Interviewer: The target is a bacterial N-acetyltransferase domain-containing protein: MSEQLLPGYFIRRGSTLERSLLLKFMQLTYQDLFPNQDFSHLEQTVKQYFSSDTPLWWVNEEDAESGRHGEAEINFPASPRPPSGSEVWTRQEPPRLQLPHRVPASSSPIACLWVGNAIDQVQGNRHAHIFVLYVAPEHRRRGIGTALMQYVENWAMQRGDRQIGLQVFQSNQPALNLYHRLGYQTQSLWMIKFLNAQK

The starting binder is a nanobody: QVQLQESGGGLVQAGGSLRLSCAASGSISSVAFLTWYRQAPGKQREWVATMLEGYPIRYASSVEGRFTLSRDNAKNTVYLQMNSLKPEDTAVYYCNLRQYGVHYWGQGTQVTVSS

Computed backbone of the complex, before any changes:
Amino acid sequence: MSEQLLPGYFIRRGSTLERSLLLKFMQLTYQDLFPNQDFSHLEQTVKQYFSSDTPLWWVNEEDAESGRHGEAEINFPASPRPPSGSEVWTRQEPPRLQLPHRVPASSSPIACLWVGNAIDQVQGNRHAHIFVLYVAPEHRRRGIGTALMQYVENWAMQRGDRQIGLQVFQSNQPALNLYHRLGYQTQSLWMIKFLNAQK
Amino acid sequence: QVQLQESGGGLVQAGGSLRLSCAASGSISSVAFLTWYRQAPGKQREWVATMLEGYPIRYASSVEGRFTLSRDNAKNTVYLQMNSLKPEDTAVYYCNLRQYGVHYWGQGTQVTVSS
């Protein structure tokens, strides 16, 4: 299903058939932070964690010739003819639908949101955890990332979650600034130590 | 809850200008999307312009260069400055605020552009 995320942009739920596309967007996400590094190992992460229980959403730009959403749903009331023309009008006015946006099966998405589940280790509650949020560079600075974060927060709240979480590299200052503006707070630190292999 | 009230509509000759205002009853979040839509009689509602603080303002191609969206945070008010108005700009203009997944709508203000 597809709905408007922002004027000119539509969001749809992805399927488990789109594993390769998810992997591509994960690699793009990491390459933004660590250019020229190989991220082929992320295929194992996707294989291990991606399922119907970890929702995936895609964002597509609306085609300039928009109007048909779900070509297959067709539809619609095009010009049903009343016998003498009057009754159809009360029903045949195109309903004022929220404009259906095309789900362009042939166009590439320009943003990705992949979400899993985590357990709050203090309270025991399950909650949403954002694995990937990516917006293609040519579509940045239009509020798509903000809209996606608010979309998933609302989705999690409607599901009954009492919190939503993510991990972000400390060096990713633009993302940190966005998350702070959205009210995210640091709960804990993931620390690493590099170990020297010694003989 | 936020309530929105549009004002500033009216009748104007083609080529003229109007400024629409959208006053919010409470603070507008820095992560809120502020959008103007318009709807002409018998037509579908059309997007006009959208603002998110810290980002470039987006305009529909039919109004770009003629309309300017702005906000005054001290007054919790959003403005749509409409210049070089054309008869096809005739519509009811609606203000929309979206924050944290919730949409708030004003009641609309009529703009009529005569030839």

How does it sit?

Designer: The structures and binding effects here all come from computation, with no measurement behind them. Numbering is sequential along each chain, not by an antibody scheme.

In the binder's CDR1, Phe33 rests against target Leu6, Gly143, Thr146 and Ala147, while Val31 touches Arg181 and Leu182 and hydrogen-bonds through its backbone to Gln150. CDR2 lies along the target's Arg141–Gly143 loop, with binder Arg58 near the similarly charged Arg142. Framework Trp47 meets target Pro7, and CDR3's Arg98 hydrogen-bonds to the backbone of target Leu5.

Interviewer: The first round mutates the binder's Glu53 to Asp and Arg98 to His. Would I regret ordering that?

Designer: No, predicted binding improves, and this becomes the reference for comparison. Glu53 in CDR2 only grazes target Arg181, whereas the shorter Asp53 forms a backbone hydrogen bond to it. His98 gives up the bond to target Leu5, but the pose shifts and binder Tyr100 gains a backbone bond to Gln150. Neither mutation can take sole credit.

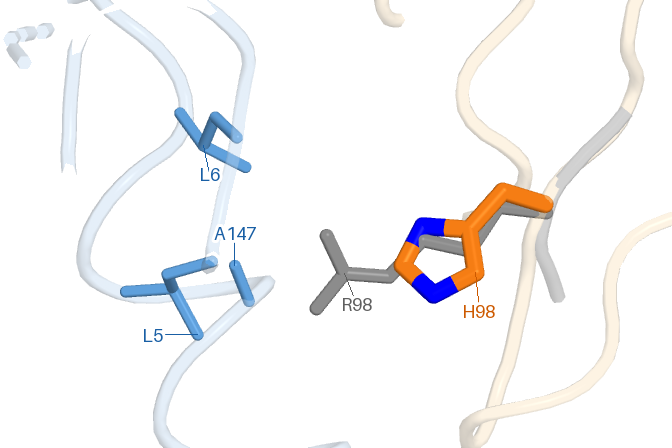
Arg98 to His near Leu5, Leu6 and Ala147, with the old side chain gray, the new one orange and target residues blue. Each close-up shows one of several predicted models, with close polar atoms joined by dashes; a bond that most other predictions lack is treated as absent in the text.

Interviewer: After Val31 to His and Tyr100 to Asp, does it bind more or less avidly?

Designer: Less avidly, the prediction says. His31 keeps the backbone bond to target Gln150. In CDR3, Tyr100's bond to Gln150 and packing on Gln150 and Glu153 give way to a faint touch on Asn154; perhaps Glu153 repels the new acid. Binder Ser30 loses its bond to Arg181, though framework Tyr37 gains one to Gln4.

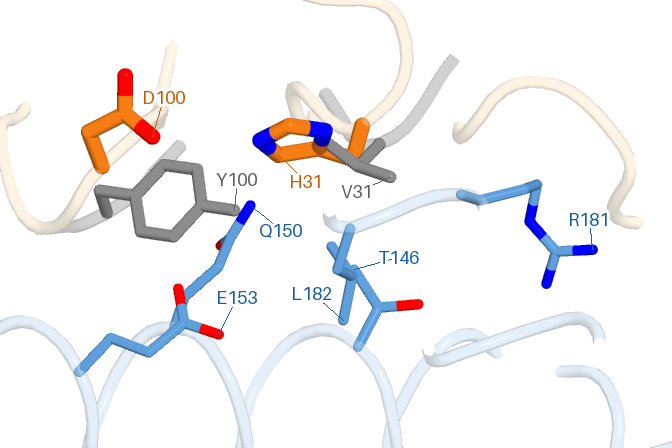
Val31 to His and Tyr100 to Asp, with target Gln150, Glu153, Arg181 and Leu182.

Interviewer: What do Asp53 to Ser and Tyr55 to Phe do to the bound state?

Designer: The modelled complex is greatly destabilised. In the reference, these CDR2 residues bond to target Arg181 and lean on Arg141, respectively. The variant loses a charge and the tyrosine's hydroxyl beside those arginines, and cannot be placed reliably.

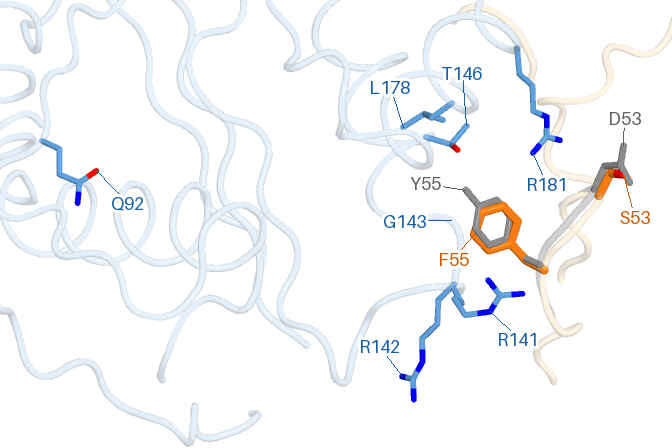
Tyr55 to Phe and Asp53 to Ser, with target Arg141, Arg142 and Arg181.

Interviewer: Would I regret ordering Leu52 to Ile, Asp53 to Ser and Tyr55 to Phe together?

Designer: Probably; predicted binding is far worse. Ile branches closer to the backbone than Leu52, which lies against target Thr146. But the other two mutations already leave the pose uncertain, so Ile's own effect stays hidden.

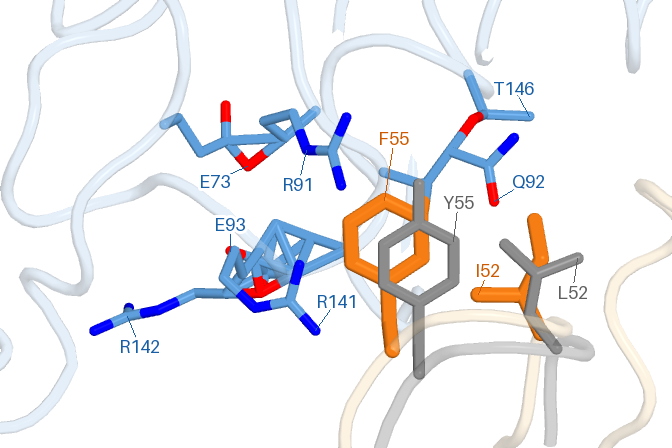
Tyr55 to Phe and Leu52 to Ile, with target Arg141, Arg142 and Thr146.

Interviewer: Is the grip tighter or looser with Ser30 to Lys and Tyr55 to Phe?

Designer: Looser, as modelled. Lys30 in CDR1 keeps the backbone bond to target Arg181, and Phe55 still rests on Arg141, so the contacts explain little. Lysine's charge may be unwelcome near Arg181. Since Phe55 allows a defined pose here, Ser53 looks the likelier cause of the two larger drops.

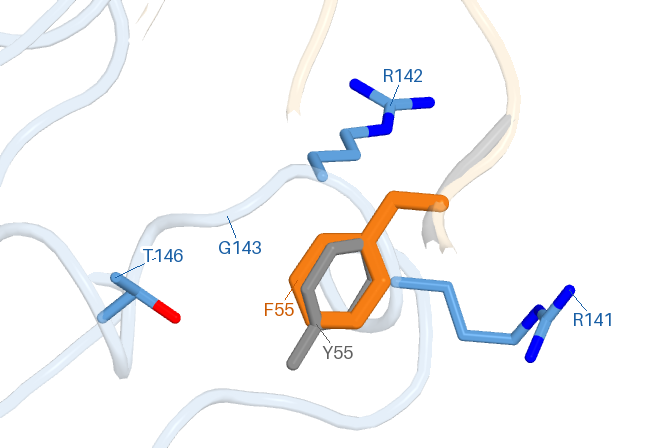
Tyr55 to Phe beside target Arg141, Arg142 and Gly143, with the old binder laid onto the new pose.

Interviewer: How do Val31 to Phe, Phe33 to Tyr and Tyr100 to His affect the complex?

Designer: They are predicted to destabilise it severely, leaving no dependable pose. All three original residues contact the target helix carrying Thr146 to Gln150. Extra bulk at 31 or a hydroxyl at 33 may crowd it, but the effects are inseparable.

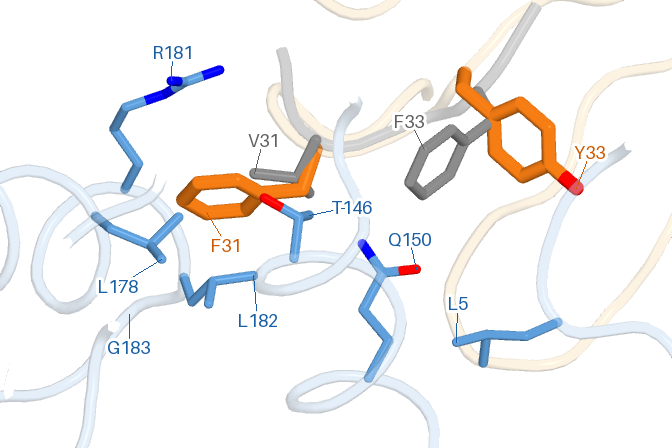
Phe33 to Tyr and Val31 to Phe near target Thr146, Gln150 and Leu182, with the variant laid onto the earlier pose.

Interviewer: Would I be sorry to order Ser30 to His with Gly101 to Ser?

Designer: No, computed binding improves, and both carry into the new reference. His30 keeps its backbone bond to target Arg181, packs against that residue and adds a bond to its backbone. Ser101 in CDR3 merely brushes Tyr151 and Asn154. The contacts point to His30, though the pose also moves.

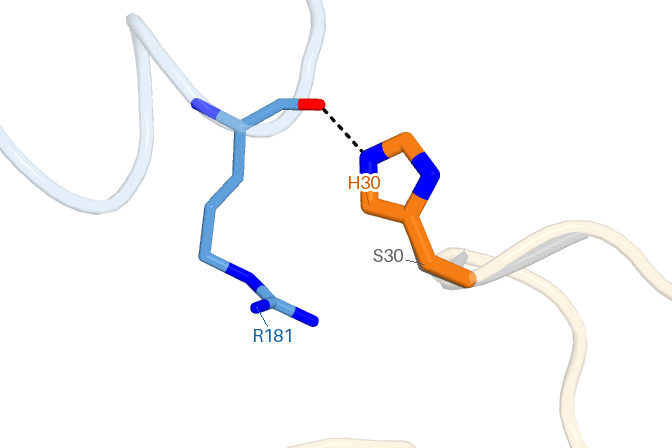
Ser30 to His beside target Arg181, with the old binder laid onto the new pose.

Interviewer: More or less avid after Val31 to Leu and Ser101 to Gly?

Designer: Apparently neither; predicted binding is about level, so the reference stays. Leu31 matches valine's bond to target Gln150 and packing on Leu182, while Gly101 makes no lasting contact. Binder Tyr100 gains a bond to Glu153 and His30 loses the one to Arg181's backbone, possibly an even trade.

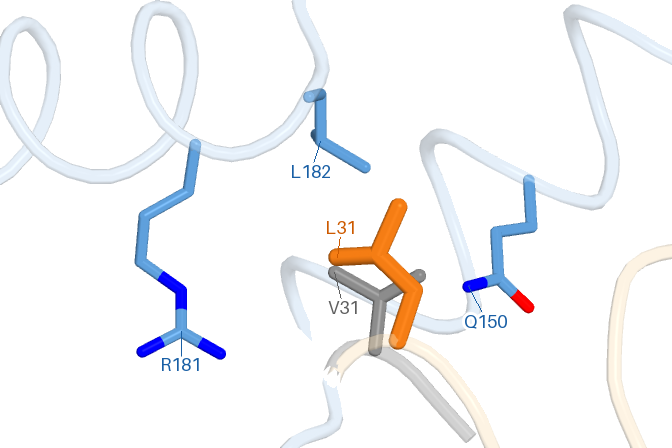
Val31 to Leu, with target Gln150, Arg181 and Leu182.

Interviewer: What becomes of the bound state with Phe33 to Leu and Tyr100 to Ser?

Designer: It is much less stable in the model, with no trustworthy placement. Two rings go at once: Phe33 covers the target patch from Leu6 to Ala147, and Tyr100 lies on Gln150 and Glu153. Smaller side chains plausibly leave gaps.

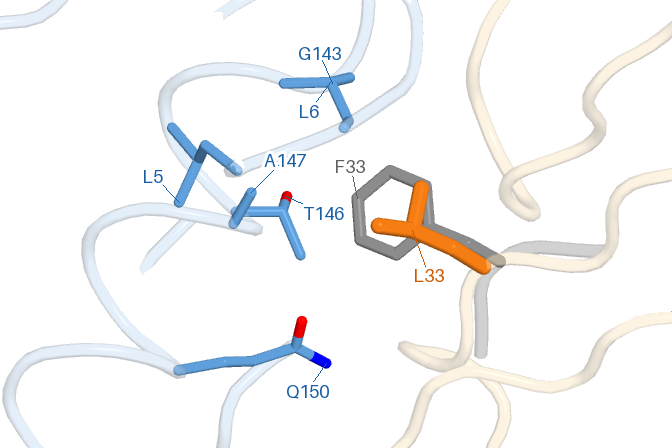
Phe33 to Leu, with target Leu6, Gly143, Thr146 and Ala147.

Interviewer: Is Val31 to Tyr, Thr50 to Ile and Asp53 to Phe an order I'd regret?

Designer: Probably; expected binding falls steeply and the pose is unresolved. Thr50 in CDR2 hardly reaches target Pro7, so I suspect the new rings more. One may crowd target Leu182, and the other replaces an acid beside Arg181.

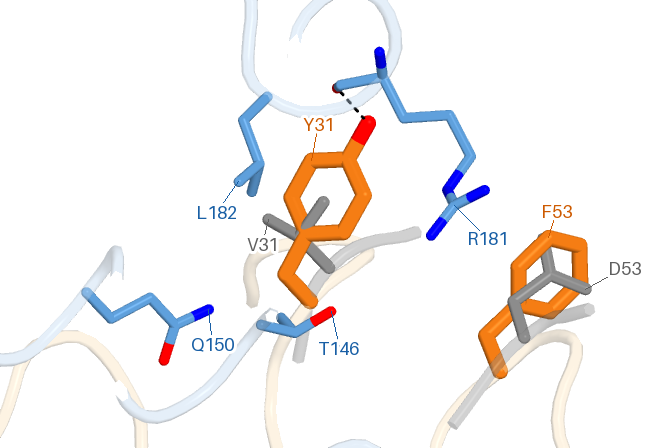
Val31 to Tyr and Asp53 to Phe, with target Gln150, Arg181 and Leu182.

Interviewer: Does it hold more or less tightly with Phe33 to Asp, Asp53 to Gln and Gly54 to Trp?

Designer: Far less tightly, by prediction, and no clear pose emerges. Asp33 brings charge to a largely nonpolar patch, Gln53 removes charge near target Arg181, and Trp54 adds bulk where a CDR2 glycine bonds through its backbone to Arg141. Any could be responsible.

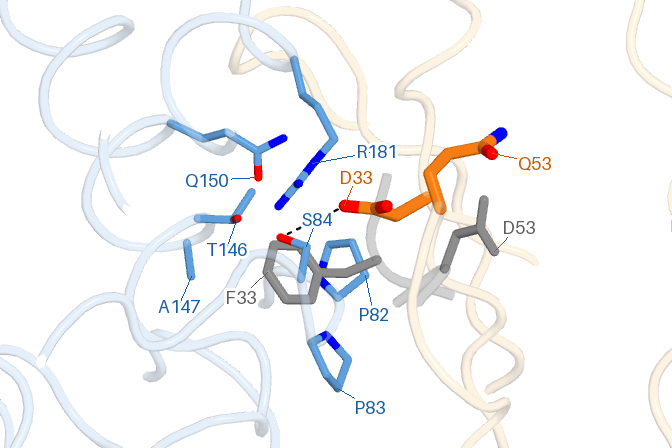
Phe33 to Asp and Asp53 to Gln, with target Thr146, Ala147 and Arg181.

Interviewer: How would you characterise His98 to Tyr, Tyr100 to Arg and Ser101 to Gly?

Designer: The computed bound state is stabilised, making this the reference. His98 only skims target Leu5, but Tyr98 packs on Ala147 and hydrogen-bonds to the backbones of Ala147 and Tyr151. Arg100 keeps the backbone bond to Gln150 without the old packing, and Gly101 touches lightly. The shifted pose costs binder His30 a bond and Leu52 and Pro56 their packing. Tyr98 plausibly outweighs that, though it isn't isolated.

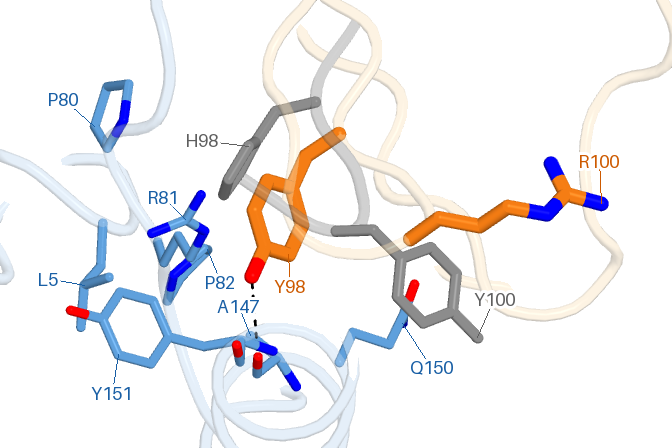
His98 to Tyr and Tyr100 to Arg, with target Leu5, Ala147, Gln150 and Tyr151.

Interviewer: Would I regret Asp53 to Val with Gly101 to Ala?

Designer: Very likely; predicted binding is far worse. Val53 retains the backbone bond to target Arg181, and Ala101 now presses on Asn154. But the binder moves, and although Leu52 regains Thr146, Tyr98 loses its packing and both bonds. The added methyl may displace CDR3, or the missing charge may matter.

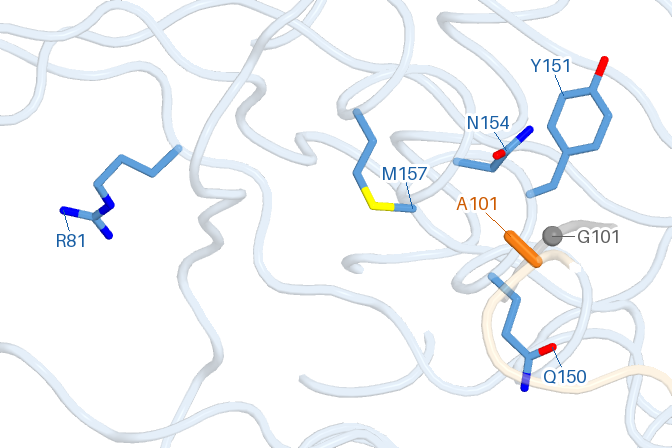
Gly101 to Ala, with target Gln150, Tyr151 and Asn154.

Interviewer: More or less avid with Tyr55 to Trp and Tyr98 to Phe?

Designer: Less, according to the model. Trp55 still leans on target Arg141 and Phe98 on Ala147, but without the hydroxyl, both hydrogen bonds at 98 vanish. That is the likely cost, despite binder His103 gaining a bond to target Gln4's backbone.

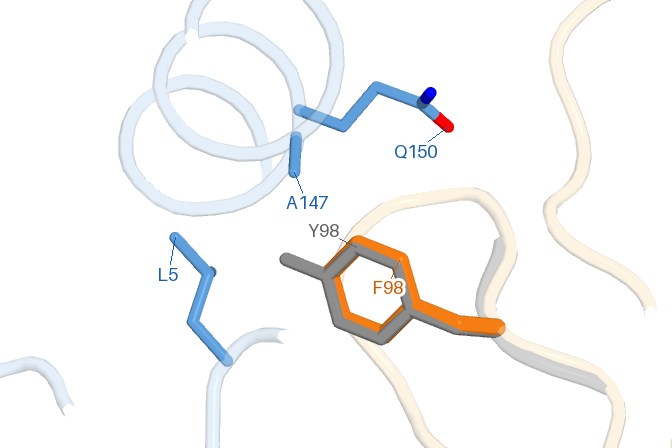
Tyr98 to Phe near target Leu5, Ala147 and Gln150, with the old binder laid onto the new pose.

Interviewer: How does the complex fare with Thr50 to Ile, Leu52 to Gln and His103 to Ala?

Designer: It is predicted to be heavily destabilised, with no settled pose. Thr50 and Leu52 make only glancing contacts in the reference, whereas CDR3's His103 hydrogen-bonds to target Leu5's backbone. Alanine's side chain cannot do that, which may contribute.

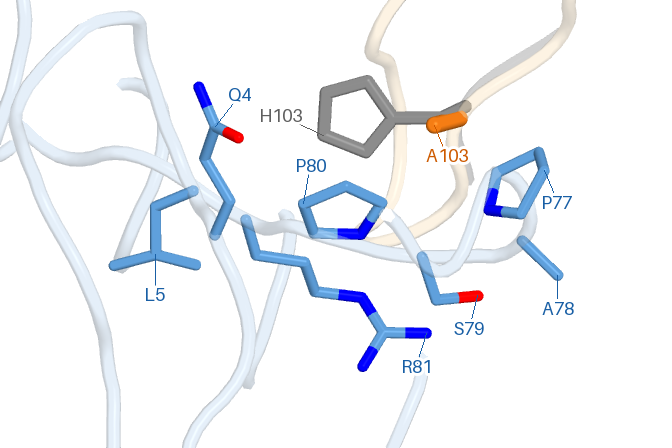
His103 to Ala near target Gln4 and Leu5, with the variant laid onto the earlier pose.

Interviewer: And would I regret ordering Thr35 to Val, Arg58 to Val and His103 to Leu?

Designer: Probably; computed binding drops sharply and the placement is unreliable. Thr35 in CDR1 just grazes target Pro7. Removing Arg58 should ease repulsion from target Arg142, but any benefit is masked, perhaps because Leu103 cannot replace histidine's bond to Leu5.

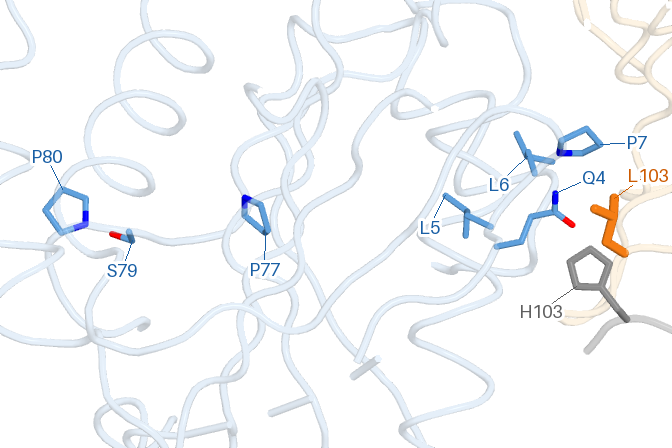
His103 to Leu, with target Gln4, Leu5, Leu6 and Pro7.

Interviewer: Which design comes out best overall?

Designer: The round twelve design, which differs from the start by His30, Asp53, Tyr98 and Arg100. It has a confidently modelled interface and far better predicted binding: QVQLQESGGGLVQAGGSLRLSCAASGSISHVAFLTWYRQAPGKQREWVATMLDGYPIRYASSVEGRFTLSRDNAKNTVYLQMNSLKPEDTAVYYCNLYQRGVHYWGQGTQVTVSS

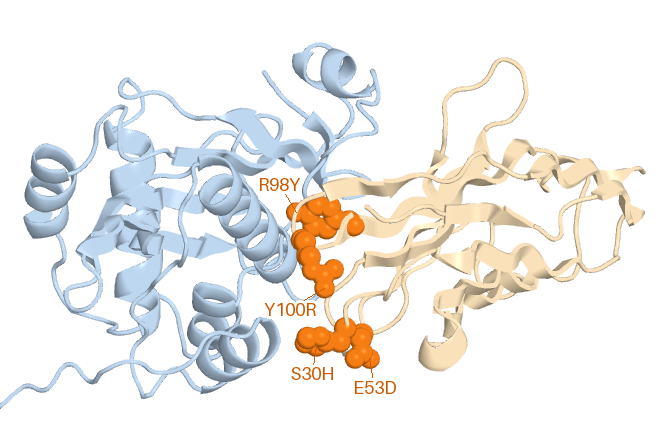
The whole final complex, target pale blue and binder pale orange, with side chains that differ from the start as orange spheres.

Interviewer: So what does this target want?

Designer: The predictions favor rings against the target helix around Ala147: Phe at binder position 33, and Tyr at 98, whose hydroxyl reaches the backbone. Near target Arg181 and Leu182, they favor His30, Asp53 and an aliphatic Val or Leu at 31. Tyr55 suits target Arg141, Trp47 covers Pro7, and His103 bonds to Leu5. Position 100 keeps its backbone bond to Gln150 as Tyr or Arg, with Gly101 alongside in the best design.

They argue against rings at 31, replacing Phe33, an uncharged 53, an acid at 100 and a nonpolar 103. Those warnings remain inferences, because every round combines mutations.